Minibinder design against a Corallococcus beta-lactamase hydrolase domain-containing protein

Target sequence: MATERIKLGERWTVELSQPTRERVEALAAEGFRSLVNLRTSEEVGQALSPDEEGAVARQHGLQYLHMPVPPSNLGTEAARKFDEAVARLPAPTLVHCASGRRAGLLTLTQVARAEGLSGDDAVARAERLGIELNDQAKSILRQYADGEGRR

Starting binder, 64 residues: DSDEEIIKLIIELIELAKENGLSPKEIKALLQWVYEDGYTVRSIRRYIRNLKEIFKERRKRKRR

In silico complex, binder last:
Amino acid sequence: MATERIKLGERWTVELSQPTRERVEALAAEGFRSLVNLRTSEEVGQALSPDEEGAVARQHGLQYLHMPVPPSNLGTEAARKFDEAVARLPAPTLVHCASGRRAGLLTLTQVARAEGLSGDDAVARAERLGIELNDQAKSILRQYADGEGRR
Amino acid sequence: DSDEEIIKLIIELIELAKENGLSPKEIKALLQWVYEDGYTVRSIRRYIRNLKEIFKERRKRKRR
Repeated sequence: MATERIKLGERWTVELSQPTRERVEALAAEGFRSLVNLRTSEEVGQALSPDEEGAVARQHGLQYLHMPVPPSNLGTEAARKFDEAVARLPAPTLVHCASGRRAGLLTLTQVARAEGLSGDDAVARAERLGIELNDQAKSILRQYADGEGRR
Repeated sequence: DSDEEIIKLIIELIELAKENGLSPKEIKALLQWVYEDGYTVRSIRRYIRNLKEIFKERRKRKRR
């Protein structure tokens, strides 16, 4: 089993890969209540299509959210949509995309707002946790944490 | 240095995809995806490991 997961508090676990069918089947037994998939349906190399993943997840008692986020659409609007989409999902929640980059960024934008982190503190938190953010992702995180929607 | 390792990993990704029957079109899509999702040495290595696991699982399902 890969050890490519990062916990952000008790609510969130970011998967730094995409789960196989077998791993999705095991999530409820591991204590997860929700699964969020950020991949688009068109992405090549998926273990399960988003629809197939949802069927497996629901068969095993998980709430499932497919919120497709193309990498080109990452931004504060995607962060806002993520916040709204996940608001009622039961914890703990596993969030994944293809490689973990989208999942890490969007989960961290939610955590930053929920915990009142400044953008700088959120970036530092990502570094301490091992969530890899390029310069664009750091900018998105700072902009969201420091700005719009804070109220 | 970092660029050299990224090139090695991209070659490895292409070889992995070819070994597992992906078409040239599908390989191009994988490479575009890696580019669009962002890339570092660490993230590409993780992605390759994950794809190896996925392809192994696909082979097991097909053989049954």

The site is made mostly of target loops. It includes L16 to T20, E43 to L48, P71 and S72, A98 and S99, and E132, with helical R21, E22, R101 and R102 alongside. The binder meets it through helices 2 and 3 and the loop between them. All structures and binding effects here are computed estimates, and none has been tested by experiment. Each trial edits the baseline, meaning the best design so far, and edited positions always belong to the binder.

1. S43→K + R46→Y. In helix 3, S43 only grazes target R101 and E132. R46 packs against target L16, hydrogen-bonds to the backbone of L16 and S99, and forms a salt bridge with E132. The pair is predicted to weaken binding greatly, so the starting design remains the baseline. The variant has no reliable pose. A rigid tyrosine may fit poorly where arginine could bend, or the lysine may be repelled by target R101.

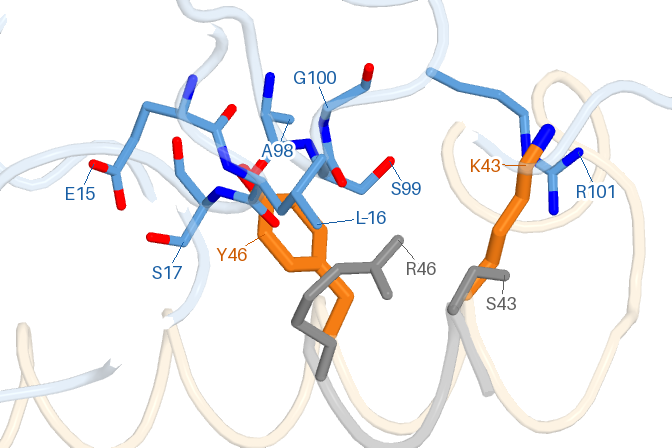
S43→K + R46→Y laid onto the earlier pose near target L16, S99 and R101, with old side chains gray, new ones orange and target residues blue. Throughout, dashed lines are the polar contacts of just the one model drawn; some don't hold up in repeat predictions, and the text doesn't count them.

2. W33→H. This helix 2 tryptophan rests against target E43. The edit is predicted to strengthen binding and becomes the baseline. H33 packs on target A98 and hydrogen-bonds to S99, although a few contacts elsewhere drop out, including the salt bridge from binder D37 to target R102. A smaller, more polar ring probably suits this partly polar surface better.

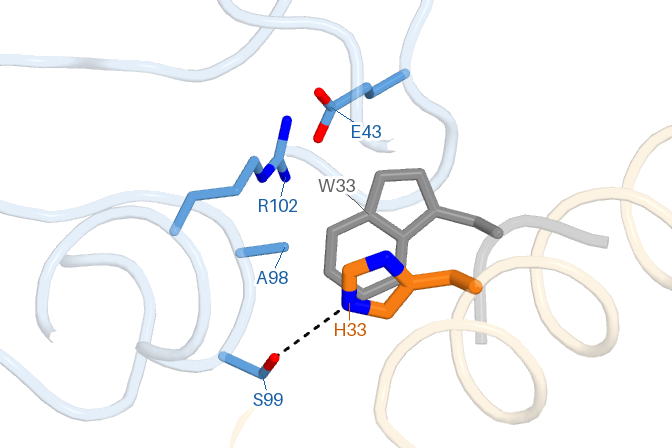
W33→H with target E43, A98, S99 and R102.

3. E36→L + Y47→H + I54→V. E36 in helix 2 lies on target P71. In helix 3, Y47 brushes target Q18 and V44, and I54 packs on Q18 and A47. Together the edits are expected to help, and all three are carried forward. L36 covers target P71 and S72, H47 reaches S99, and V54 sits along G45, Q46 and A47. Leucine is a natural partner for a proline ring, and the shorter valine may let helix 3 settle against the loop, but their separate contributions are unknown.

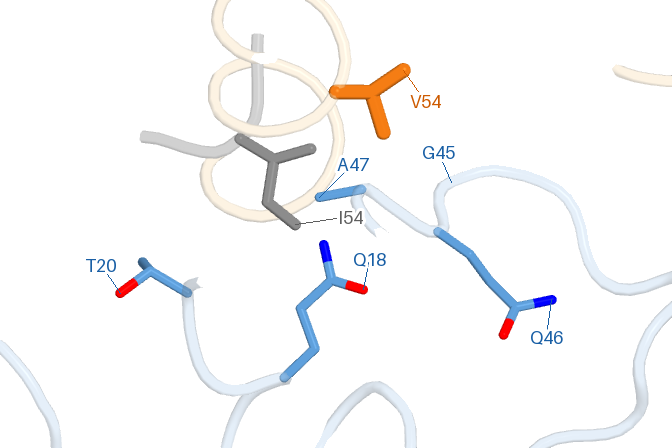
I54→V with target Q18, G45, Q46 and A47.

4. L13→V. L13 is in helix 1 and has no lasting contact with the target. The variant is far inferior by the score and is dropped. V13 makes no steady contact either, yet binder L30 loses target V44 and binder H33 loses target E43. The effect is probably indirect: valine is shorter and less suited to a helix, and may disturb the core that positions helix 2.

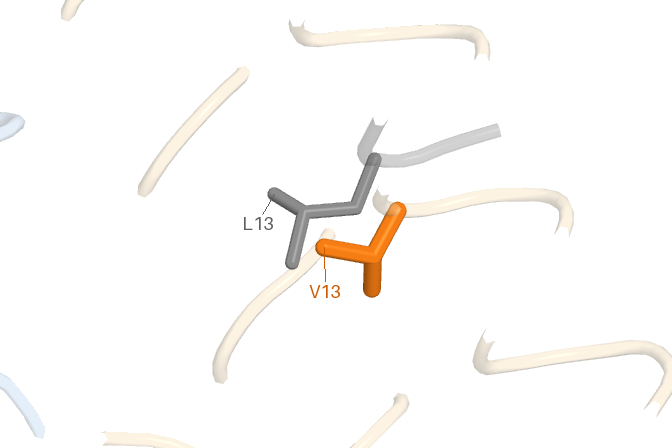
L13→V, with no target residue close enough to be drawn.

5. L13→I + R42→K + R49→E. L13 is away from the interface, and R42 at the start of helix 3 packs on target E132. R49 hydrogen-bonds to target S17 and the backbone of Q18. This combination is predicted to bind much worse, and the baseline stands. K42 forms a salt bridge with target E132, while E49 trades its old partners for target M1. Glutamate cannot donate hydrogen bonds as arginine does, which may matter, as may another beta-branched residue at 13.

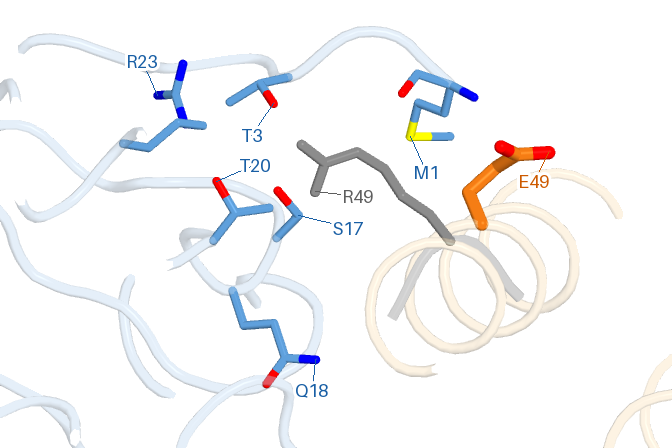
R49→E with target M1, S17 and Q18.

6. L30→N + R42→H. L30 in helix 2 packs against target V44, and R42 against target E132. The edits are expected to hurt badly and are not kept. Modelling finds no dependable pose. Asparagine is a poor match for a valine, and histidine lacks the reach and steady charge of arginine, so either edit could be responsible.

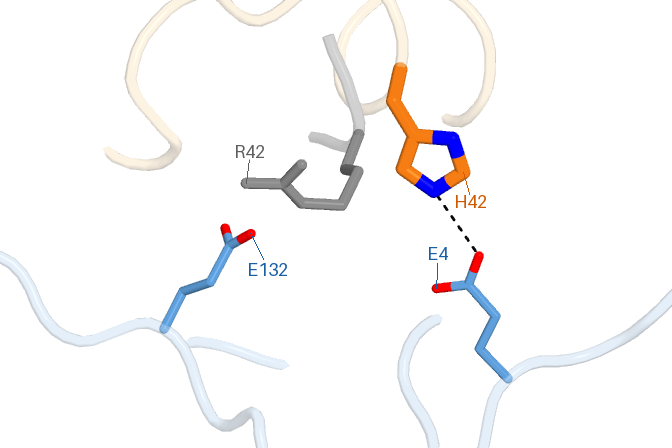
R42→H with target E4 and E132.

7. R42→Q + N50→V. R42 lies against target E132. N50, midway along helix 3, packs on target Q18 and hydrogen-bonds to the backbone of Q18 and A98. Binding is predicted to weaken sharply, leaving the baseline as it is. The placement of the binder is again uncertain. A valine side chain cannot make the amide's hydrogen bonds, a plausible cause, though the simultaneous edit at 42 prevents a firm assignment.

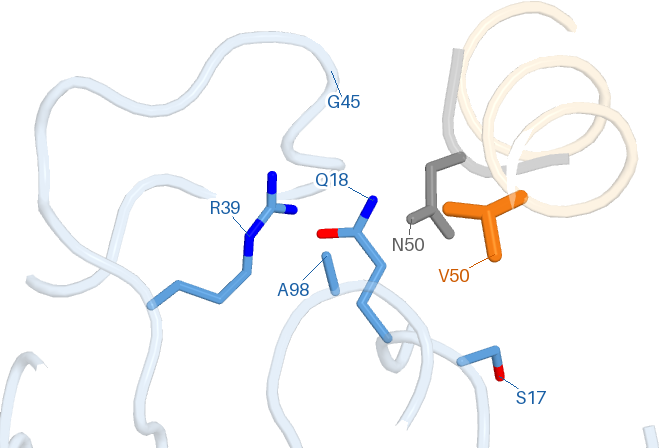
N50→V with target S17, Q18 and A98.

8. E26→D + L51→F + E53→F. E26 in helix 2 packs on target V44. In helix 3, L51 just touches target G45, and E53 lies on T20 and A47, near the like-charged E22. By the score this variant is greatly inferior, and it is set aside. No trustworthy pose emerges. Two phenylalanines may be too bulky against these loops, and aspartate offers target V44 less carbon to pack on.

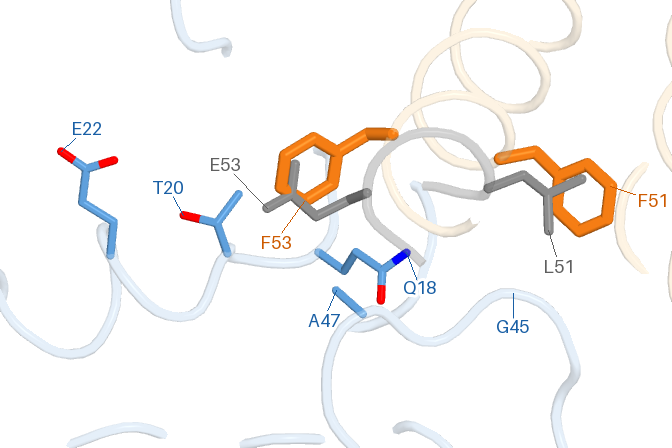
L51→F + E53→F with target T20, E22, G45 and A47.

9. L22→F + R42→W + R49→K. L22, in the loop before helix 2, touches target V44. R42 packs on target E132, and R49 bonds to S17 and Q18. Predicted binding is essentially unchanged, so the baseline is retained. F22 stays on target V44, W42 spans L16 and E132, and K49 keeps the hydrogen bond to S17 while adding a salt bridge to E4. A positive charge at 42 therefore seems dispensable in this combination, perhaps because the large ring supplies packing.

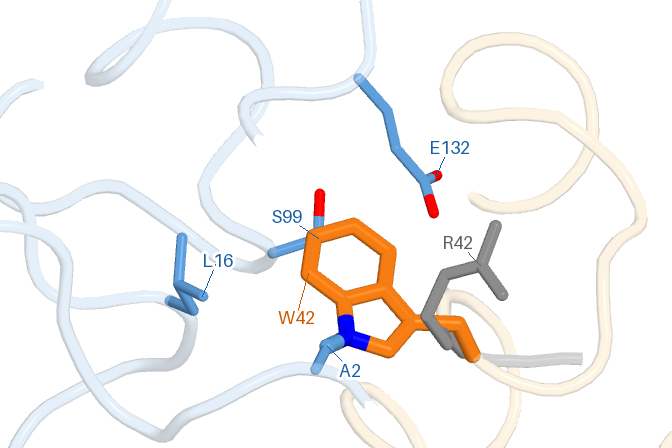
R42→W with target L16, S99 and E132.

10. R46→M + E53→M + E57→Q. R46 now packs on target L16, S17 and S99, bonds to the S99 backbone and pairs with E4. E53 lies on target T20 and A47, and E57 packs on A47 and forms a salt bridge with R21. Both glutamates are close to target E22. The set is expected neither to help nor to hurt appreciably, and is not adopted. M46 keeps the arginine's packing, M53 lies on target Q18 and T20, and Q57 bonds to the A47 backbone. Lost salt bridges may offset relief from the repulsion near target E22.

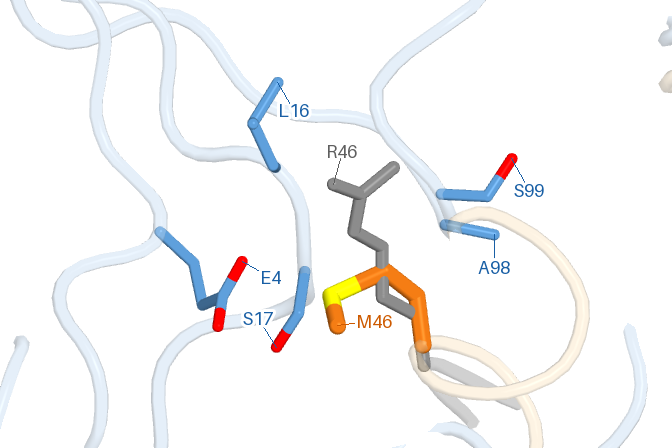
R46→M with target E4, L16, S17 and S99.

11. H33→S. In the baseline, the histidine packs on target E43 and P71. The edit is expected to hurt considerably, so H33 stays. Serine holds no steady target contact, and nearby binder L36 loses target S72. Along with trial 2, this suggests a preferred size, with tryptophan too large and serine too short to reach.

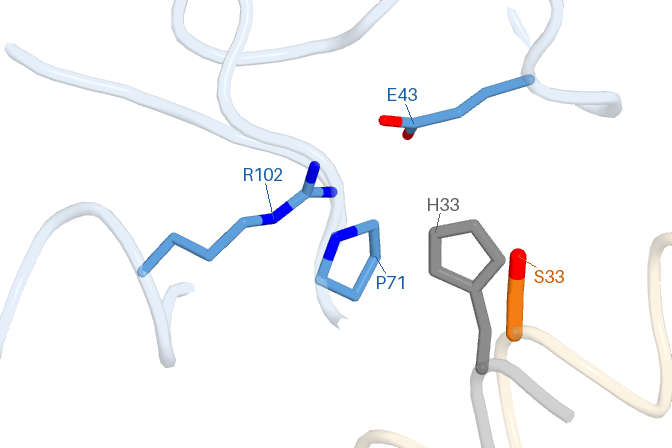
H33→S with target E43, P71 and R102.

12. V41→P + R46→M. V41, at the start of helix 3, has no stable target contact. R46 lies across target L16, S17 and S99 and pairs with E4. This variant is predicted to bind better and becomes the baseline. P41 also stays off the target, while M46 packs on L16, S17 and S99. Binder T40 gains packing and a hydrogen bond with target E132, and binder R42 bonds to the target S99 backbone. Proline may steady the first turn of the helix, and methionine may suit target L16 by packing without a charge. Neither edit is tested alone.

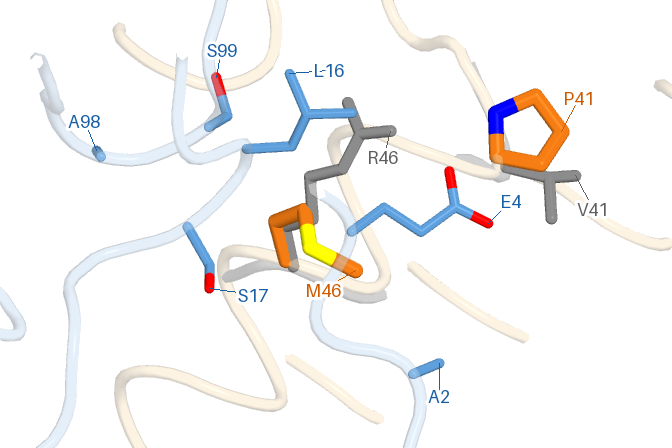
V41→P + R46→M with target E4, L16, S17 and S99.

13. I7→K + I10→Y + M46→R. The two helix 1 isoleucines make no regular contact with the target, and M46 packs on target L16, S17 and S99. A large loss of binding is predicted, and the edits are discarded. R46 pairs with target E4 and packs on L16 and S99, but binder L36 loses target P71 and S72. K7 and Y10 remain off the interface and may upset the binder's own packing, so the arginine need not be the sole cause.

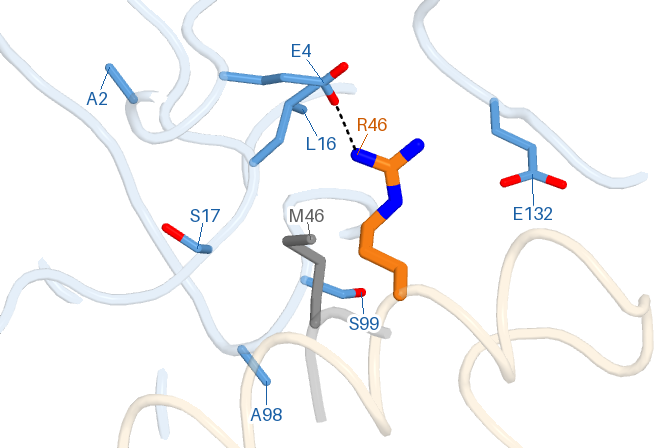
M46→R with target E4, L16, S99 and E132.

14. L22→F + K25→E + M46→R. L22 contacts target V44, K25 in helix 2 has no steady partner on the target, and M46 covers L16, S17 and S99. The result is much inferior by the score, and the baseline holds. F22 keeps target V44, and E25 gains nothing. R46 forms salt bridges with target E4 and E132, while binder R42 loses its bond to the target S99 backbone. The added salt bridges apparently do not compensate for the other changes.

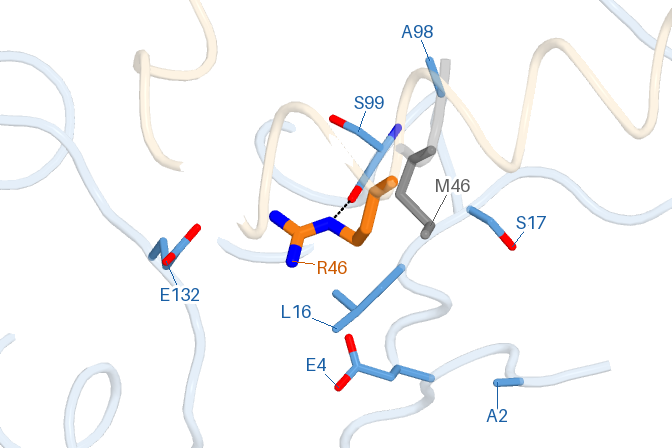
M46→R with target E4, L16, S99 and E132.

15. L13→V + H33→T + M46→R. L13 sits off the interface, H33 packs on target P71, and M46 lies on L16, S17 and S99. These edits are predicted to weaken binding severely, and none is kept. T33 only skims target E43 and A98, and R46 pairs with E4 and bonds to the backbone of L16 and S99. Valine at 13 and a small residue at 33 each fared poorly alone, so this says little about position 46.

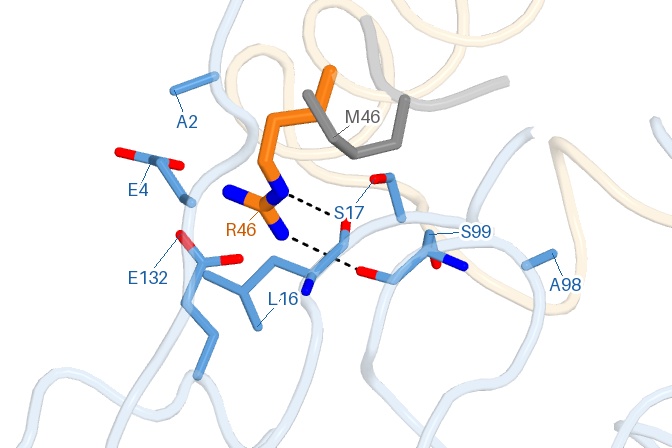
M46→R with target E4, L16, S17 and S99.

16. L22→F + M46→R. L22 rests on target V44, and M46 on L16, S17 and S99. The pair is predicted to bind far worse and is not carried forward. F22 still touches target V44, and R46 packs on L16, bonds to the S99 backbone and pairs with E132. Binder T40 loses its packing on target E132, and binder R42 and N50 lose hydrogen bonds to the target backbone. Since F22 was tolerated in trial 9, the arginine is the likelier cause, possibly by competing with its neighbors. That remains an inference, as trial 9 had other edits and lacked P41.

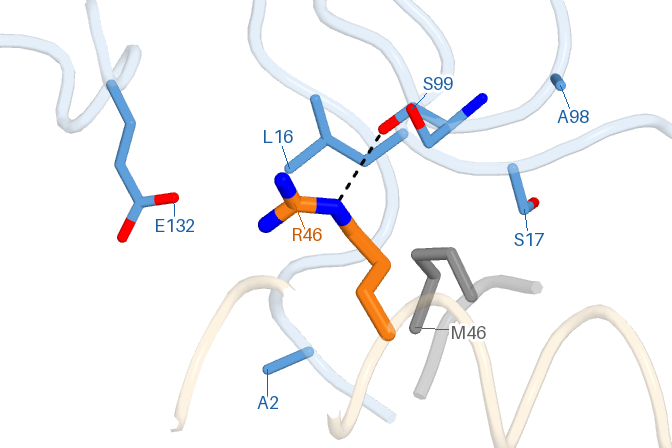
M46→R with target L16, S17, S99 and E132.

The best design is the one from trial 12, carrying W33→H + E36→L + V41→P + R46→M + Y47→H + I54→V. It has a confidently modelled interface and is predicted to bind far better than the start.

Final sequence: DSDEEIIKLIIELIELAKENGLSPKEIKALLQHVYLDGYTPRSIRMHIRNLKEVFKERRKRKRR

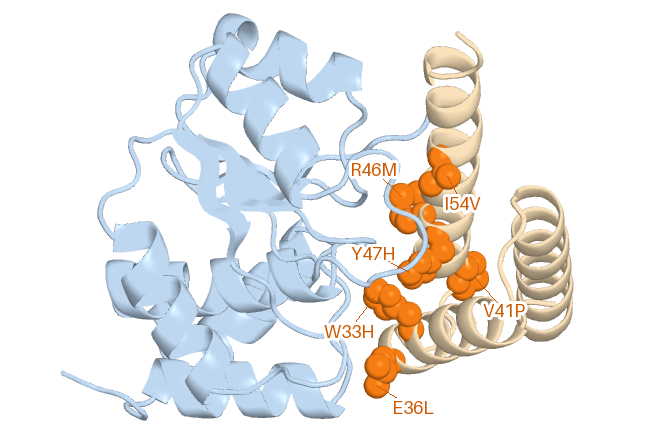
The final complex, with the target pale blue, the binder pale orange and side chains that differ from the start as orange spheres.

The predictions favor compact packing along the target's loops, supported by hydrogen bonds to its backbone. The clearest preference is for a medium-sized ring, histidine, at binder position 33 beside target P71. With less certainty, because they arrived alongside other edits, the favored residues are leucine at 36 on target P71 and S72, flexible methionine at 46 on L16, S17 and S99, and valine at 54 on G45 to A47. Histidine at 47 and proline at 41 accompany them without steady target contacts in the final model.

Binder L22, E26 and L30 cover target V44. The polar anchors are binder D37 with target S99 and R101, binder T40 and R42 with target E132, and the hydrogen-bond donors R49 and N50 with target S17, Q18 and A98. At the far end, binder E57, K60 and R61 pair with target R21, E22 and E52, respectively.

The predictions argue most directly against a very small residue at 33 and valine at 13, even though 13 lies off the interface. Combined edits also suggest avoiding the loss of donors at 49 and 50, a polar residue at 30, bulky rings at 51 and 53, polar replacements for the helix 1 isoleucines, and a return to arginine at 46 once P41 is present.